Q: What are the starting sequences?

A: The target is a tyrosine-specific protein phosphatase domain-containing protein from Actinomycetota: MSTWFRTYGFADVLDGLLIGAYPLDAEDVAMLEWVGVQRILNLVEDREYDFAQRGVIESALADAGIQECRLALTDYGGLSPDELEAAVQAVLAWLEEGLRTYVHCRAGWQRSAAVAAGVIALRDGIDIDDALAAVQRRKPSADPLPHQREDLRRWWEGRKPATRPRADGAR

The binder is a nanobody, numbered sequentially along its chain: EVQLVESGGGQVETGGSLRLSCQASGSTISSYNMAWFRQRPGKEREFVATITASRGLTTYGSSVKGRFTISRDNAKSTVYLQMNSLKPEDTAVYYCYAFKGDTSSWGQGTQVTVSS

Predicted structure:
Amino acid sequence: MSTWFRTYGFADVLDGLLIGAYPLDAEDVAMLEWVGVQRILNLVEDREYDFAQRGVIESALADAGIQECRLALTDYGGLSPDELEAAVQAVLAWLEEGLRTYVHCRAGWQRSAAVAAGVIALRDGIDIDDALAAVQRRKPSADPLPHQREDLRRWWEGRKPATRPRADGAR
Amino acid sequence: EVQLVESGGGQVETGGSLRLSCQASGSTISSYNMAWFRQRPGKEREFVATITASRGLTTYGSSVKGRFTISRDNAKSTVYLQMNSLKPEDTAVYYCYAFKGDTSSWGQGTQVTVSS
């Protein structure tokens, strides 16, 4: 494993959902394969990568049979409601198919933690702040920035409550 | 910090073979992941193959998989690219690349020309 991947690591935050650092070489990808990752939601921006680094990782993912979807979120930036919704729904769709899913940003501390909190809140029907606390219990380094926490709350409050299921034919 | 010099390029007919070498100096390569990239005429530089420092795991670009083999000899500070079943589209400048975390280095490149 690369020093970065060993240092920042990854963790299961929900059954079938992991968050963590971005892989830097083929051994980091082999570790993700070994732990059974089948899908990656990659939140890293293009400008955070060297093109040579991307070429190495893309080929390693292909060899491992791991499908990657890129949905770049601004490093240290705000989390738009549309981007949060897209990220959370992509993860939920894979989890519903029984696919082990890895959500990563650069270090696995901020962007991926916010997305994982959204997934837990919707899946478990709990408040978004409690969902983030659940992420942090499994990965203590998970620490979205204050403005990212506010964006996450705003996204959550702008949705219908996840704990009130719709009956068939309701509306 | 690590300096890389490629050699073994040249002209070869379709179906032929070449072996490229990448000699490192200024540092040992034992802790570096090594890779080959190429730049075809009018194209951007693209990934060809990599071999990791730790366990020697290899991966290949889809267009060369099964035809090319990357290997390393840490005692000689050398990385090789064995190229078999060469095609005209393999004509490119081939670059050696060394990386470890945020540290990386490129070679100057060696020309491979595959004729019909």

Q: Where does it sit?

A: It lies against a largely helical surface that includes target A26, E27, A52, G55, V56, S59, A60 and D63, with loop residue D25 alongside. All three CDRs and some framework residues take part. The structures and outcomes here are computed, with each model judged at its interface, and none is measured.

Q: The first mutant combines R55M in CDR2 and F99Y in CDR3. R55 lies against target E27 and hydrogen-bonds to it through the backbone, while F99 rests on target D25 and V56. What happens?

A: The pair gives a predicted gain and becomes the parent sequence. M55 keeps both interactions with E27, suggesting that they need no positive charge. Y99 only grazes target L24, D25 and V56, and binder T52 and T59 lose contact with target A26 and A60, respectively. The contacts don't explain the gain, and neither edit can be credited alone.

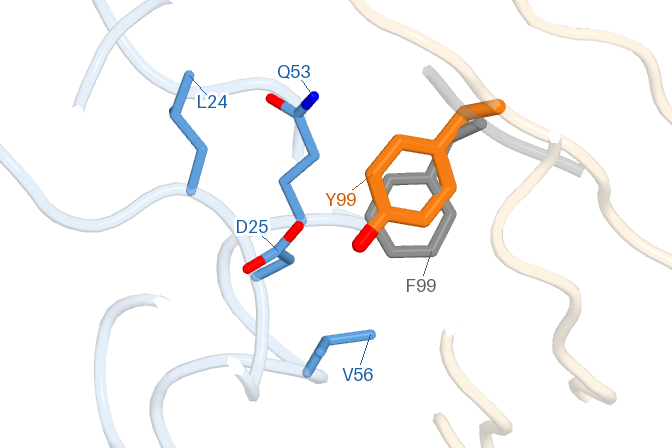
F99Y near target L24, D25, Q53 and V56, with the old side chain gray, the new one orange and target residues blue. Throughout, dashed lines are the polar contacts of just the one model drawn; a bond that most other predictions lack is treated as absent in the text.

Q: What about L57V in CDR2, where leucine touches target E27?

A: It is predicted to bind better and is kept. V57 touches both A26 and E27, and binder T52 and T59 regain their lost contacts. A side chain branched near the backbone may let the loop settle closer to the helix.

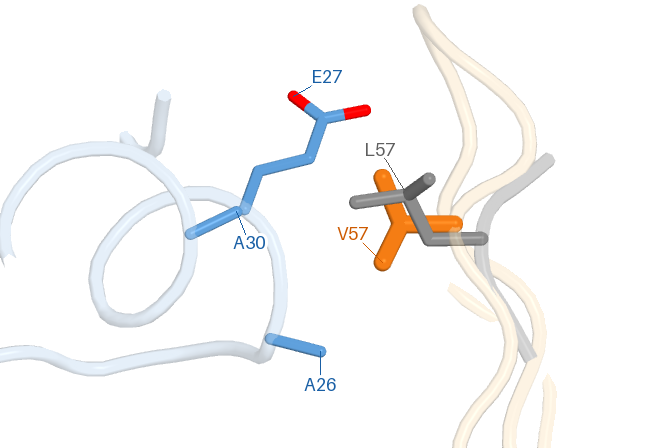
L57V beside target A26, E27 and A30.

Q: And S54N with Y99N? In this parent sequence, CDR2's S54 hydrogen-bonds to target E27, and Y99 leans on target V56.

A: The predicted loss is large, with no reliable placement of the binder, so both are dropped. Losing the ring beside V56 could be responsible, as could disturbing the loop at E27.

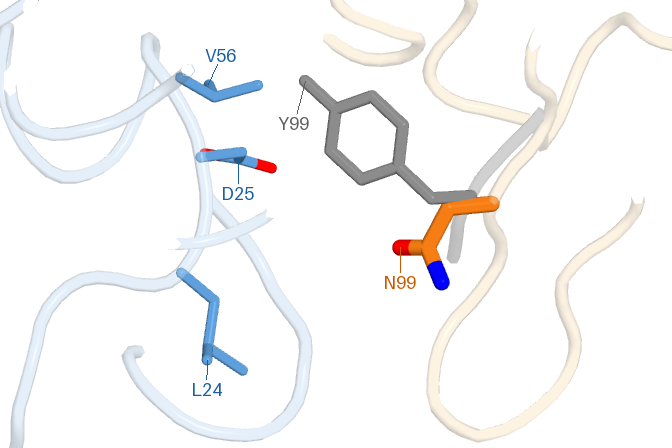
Y99N laid onto the parent's pose, with target L24, D25 and V56.

Q: CDR2's T50 just brushes target A26 and V56. What does T50I do?

A: It is predicted to impair binding severely, and T50 stays. No convincing complex emerges. Isoleucine may be too bulky here, or threonine's hydroxyl may matter.

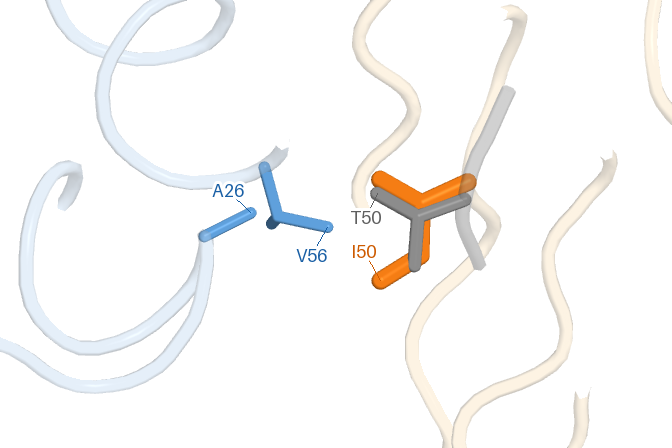
T50I near target A26 and V56.

Q: K100 in CDR3 has no consistent contact with the target. How does K100E fare?

A: It is expected to enhance affinity and is carried forward. E100 hydrogen-bonds to target T3. A carboxylate can accept hydrogen bonds where lysine's amine cannot, which probably gives CDR3 an extra anchor.

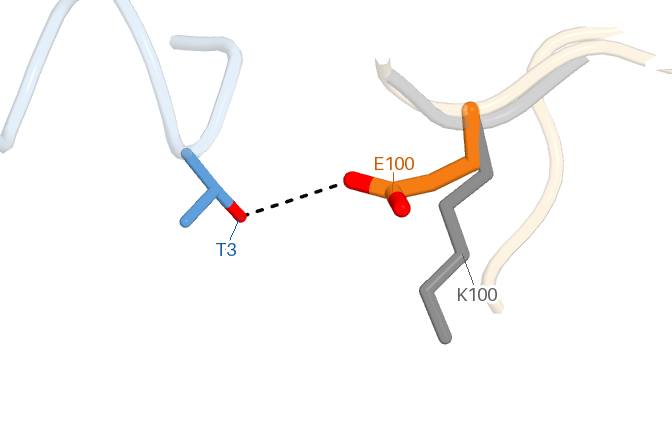
K100E beside target T3.

Q: What about Y97Q, replacing a CDR3 ring that rests on target A52?

A: This is predicted to strengthen binding and joins the parent sequence. Q97 makes no lasting contact in this model, but binder D102 gains a salt bridge with target R106. Binder F37 and R45 leave target F51, and Y99 eases off V56. Removing the ring may let the binder shift toward the new charge pair.

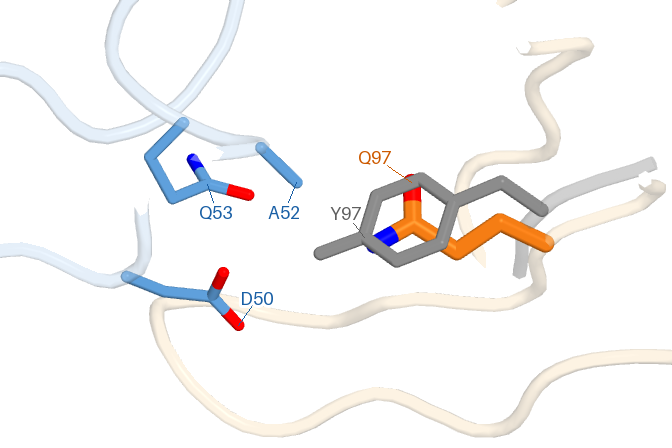
Y97Q near target D50, A52 and Q53.

Q: T50 now only skims target V56. What does T50N bring?

A: It brings a large predicted loss and is rejected. N50 presses on V56, but binder V57 loses A26 and E27, and binder T59 loses a hydrogen bond to the backbone of target S59. Closer contact here seems to displace the rest of CDR2.

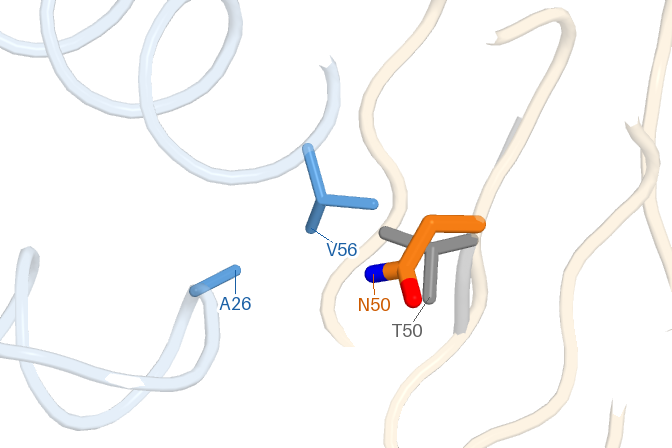
T50N near target A26 and V56.

Q: E100 hydrogen-bonds to target T3, including its backbone. What happens with E100S?

A: The mutant is predicted to bind much worse, so glutamate remains. S100 holds no stable contact. Serine can form hydrogen bonds, but is probably too short to reach T3.

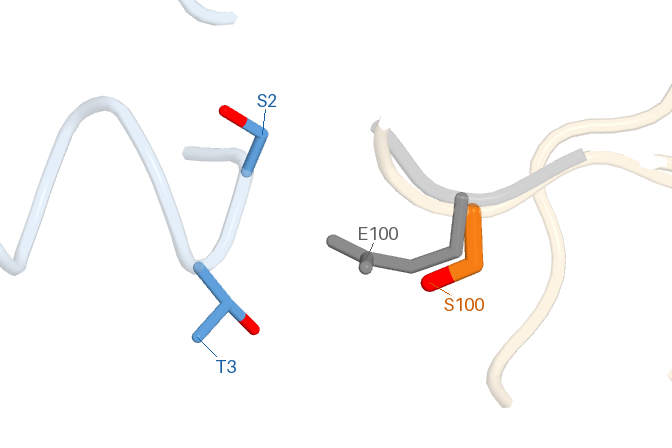
E100S near target S2 and T3.

Q: And T50Y, in place of that threonine's light contact with target V56?

A: It is expected to reduce affinity sharply and is discarded. The binder finds no dependable position. Isoleucine, asparagine and tyrosine differ in chemistry but are all larger than threonine, which suggests limited room.

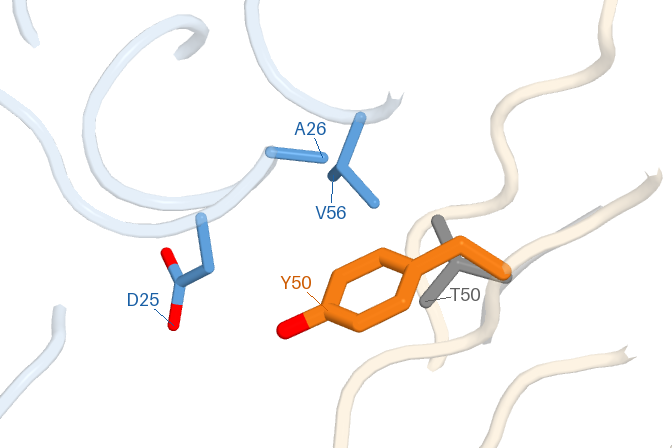
T50Y near target D25, A26 and V56.

Q: Y99 lightly touches target L24, D25, Q53 and V56. How does Y99L compare?

A: It is predicted to weaken binding greatly, with no trustworthy docking, and Y99 stays. Phenylalanine and tyrosine both support a complex, so a flat aromatic ring may fill this space or shape CDR3 in a way leucine cannot.

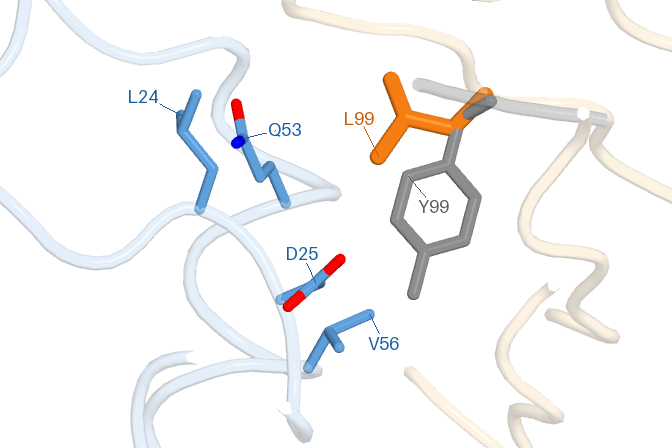
Y99L among target L24, D25, Q53 and V56.

Q: V57 sits against target A26 and E27. What does V57I do?

A: It is predicted to improve binding and is adopted. I57 keeps both contacts, and binder S54 gains a backbone hydrogen bond to E27. Isoleucine retains valine's branching and adds a carbon, perhaps fitting the helix more snugly.

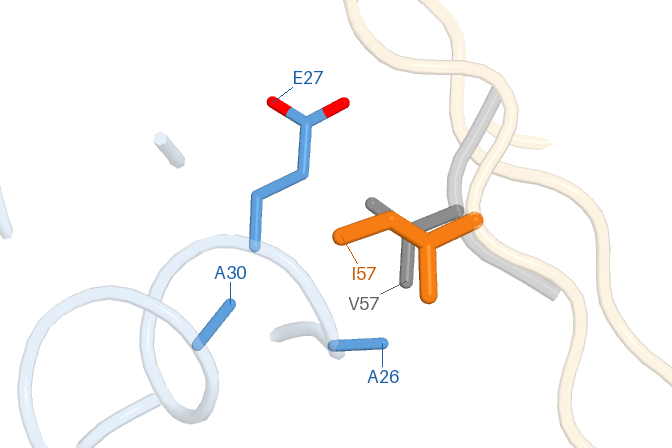
V57I beside target A26, E27 and A30.

Q: What about T59M with E100T? CDR2's T59 lies on target S59 and A60, and E100 hydrogen-bonds to target T3.

A: Together they cause a large predicted loss, leaving the binder's placement uncertain, and neither is kept. Threonine may fall short of T3 as serine does, so methionine's own effect is unknown.

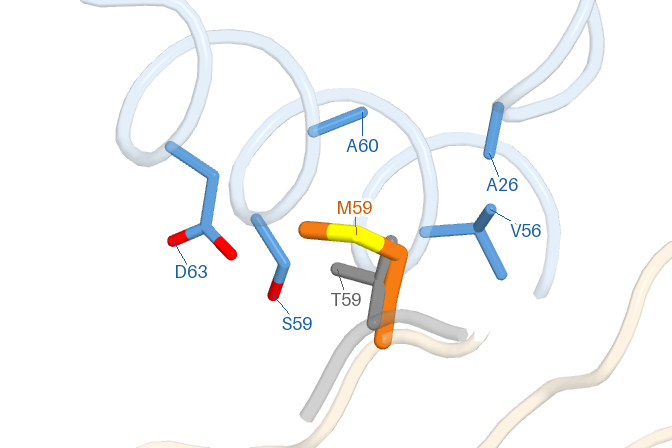
T59M near target A26, V56, S59, A60 and D63.

Q: G56 in CDR2 grazes target E27. What comes of G56A?

A: Predicted binding is essentially unchanged, and the parent sequence stands. A56 also just grazes E27, while binder E44 picks up a contact with target F51. The methyl group seems tolerated but adds little.

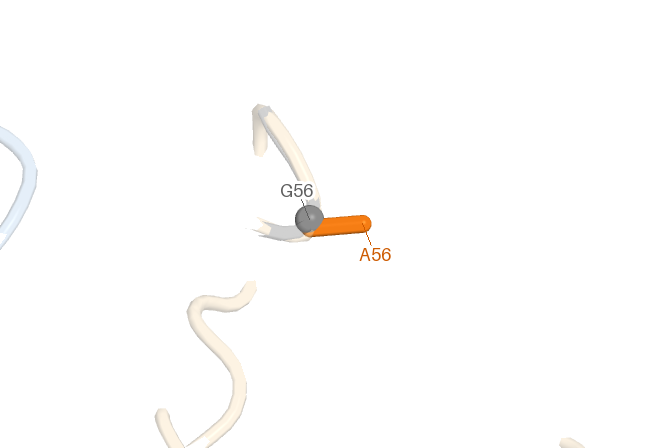
G56A, with no target residue close enough to be drawn.

Q: How about N33P with G101M? N33 in CDR1 hydrogen-bonds to target D25, and G101 in CDR3 brushes target S2 and L24.

A: The pair is predicted to bind far worse and is set aside. No credible arrangement emerges. Proline cannot donate a hydrogen bond to D25, and methionine may crowd or stiffen CDR3; either could be the cause.

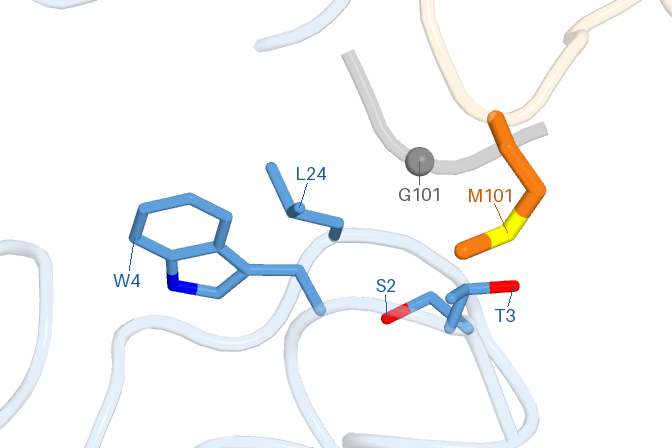
G101M laid onto the parent's pose, with target S2, T3, W4 and L24.

Q: S54 hydrogen-bonds to target E27 through its backbone. What does S54K do?

A: It is expected to reduce affinity substantially, so serine stays. The bond to E27 survives, but K54 comes close to target R6, and binder Y60 loses a backbone hydrogen bond to target S59. Repulsion between the positive charges is the likely reason.

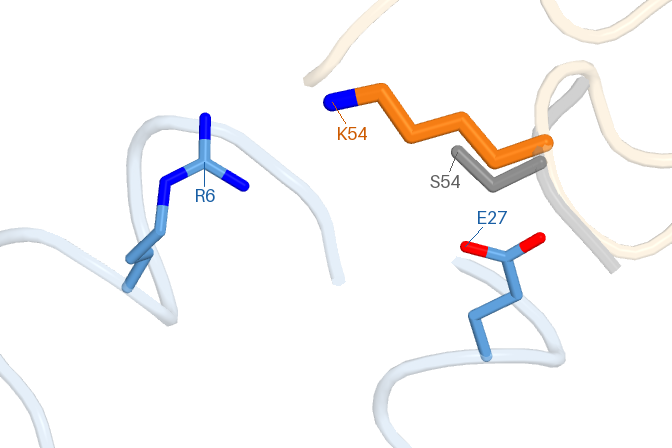
S54K near target R6 and E27.

Q: Which design comes out best overall?

A: The one carrying R55M, L57I, Y97Q, F99Y and K100E. It is predicted to bind far better than the start, with a confidently modelled interface in which Q97 also hydrogen-bonds to target Q53.

Its sequence is: EVQLVESGGGQVETGGSLRLSCQASGSTISSYNMAWFRQRPGKEREFVATITASMGITTYGSSVKGRFTISRDNAKSTVYLQMNSLKPEDTAVYYCQAYEGDTSSWGQGTQVTVSS

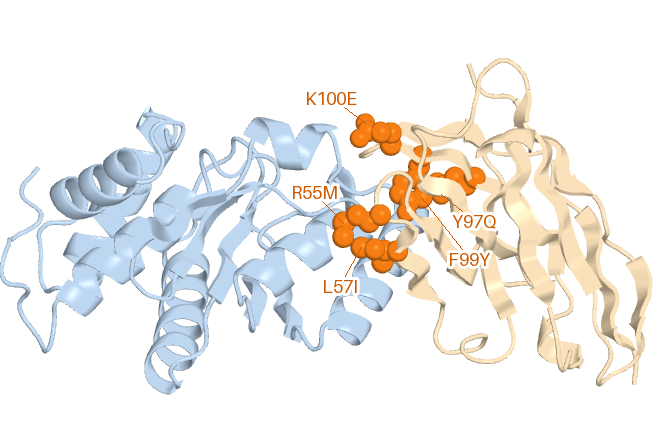
The final complex, with the target pale blue, the binder pale orange and side chains that differ from the start as orange spheres.

Q: What does this target want from a binder?

A: The predictions favor a CDR2 fitted closely around target A26 and E27, with hydrogen bonds from T52 and the backbones of residues 54 and 55, and a branched hydrophobic residue, preferably isoleucine, at 57. In CDR3 they favor glutamine over tyrosine at 97, an aromatic ring at 99 and glutamate at 100 to reach target T3.

The modelled interface also rests on binder N33 bonding to target D25, and on salt bridges from binder K65 and D102 to target D63 and R106. Binder F37 and W106 cover target A52, while F47 and T59 lie along the helix bearing V56 and S59.

The predictions argue against enlarging T50, removing the ring at 99, shortening E100, or placing a positive charge at 54 near target R6.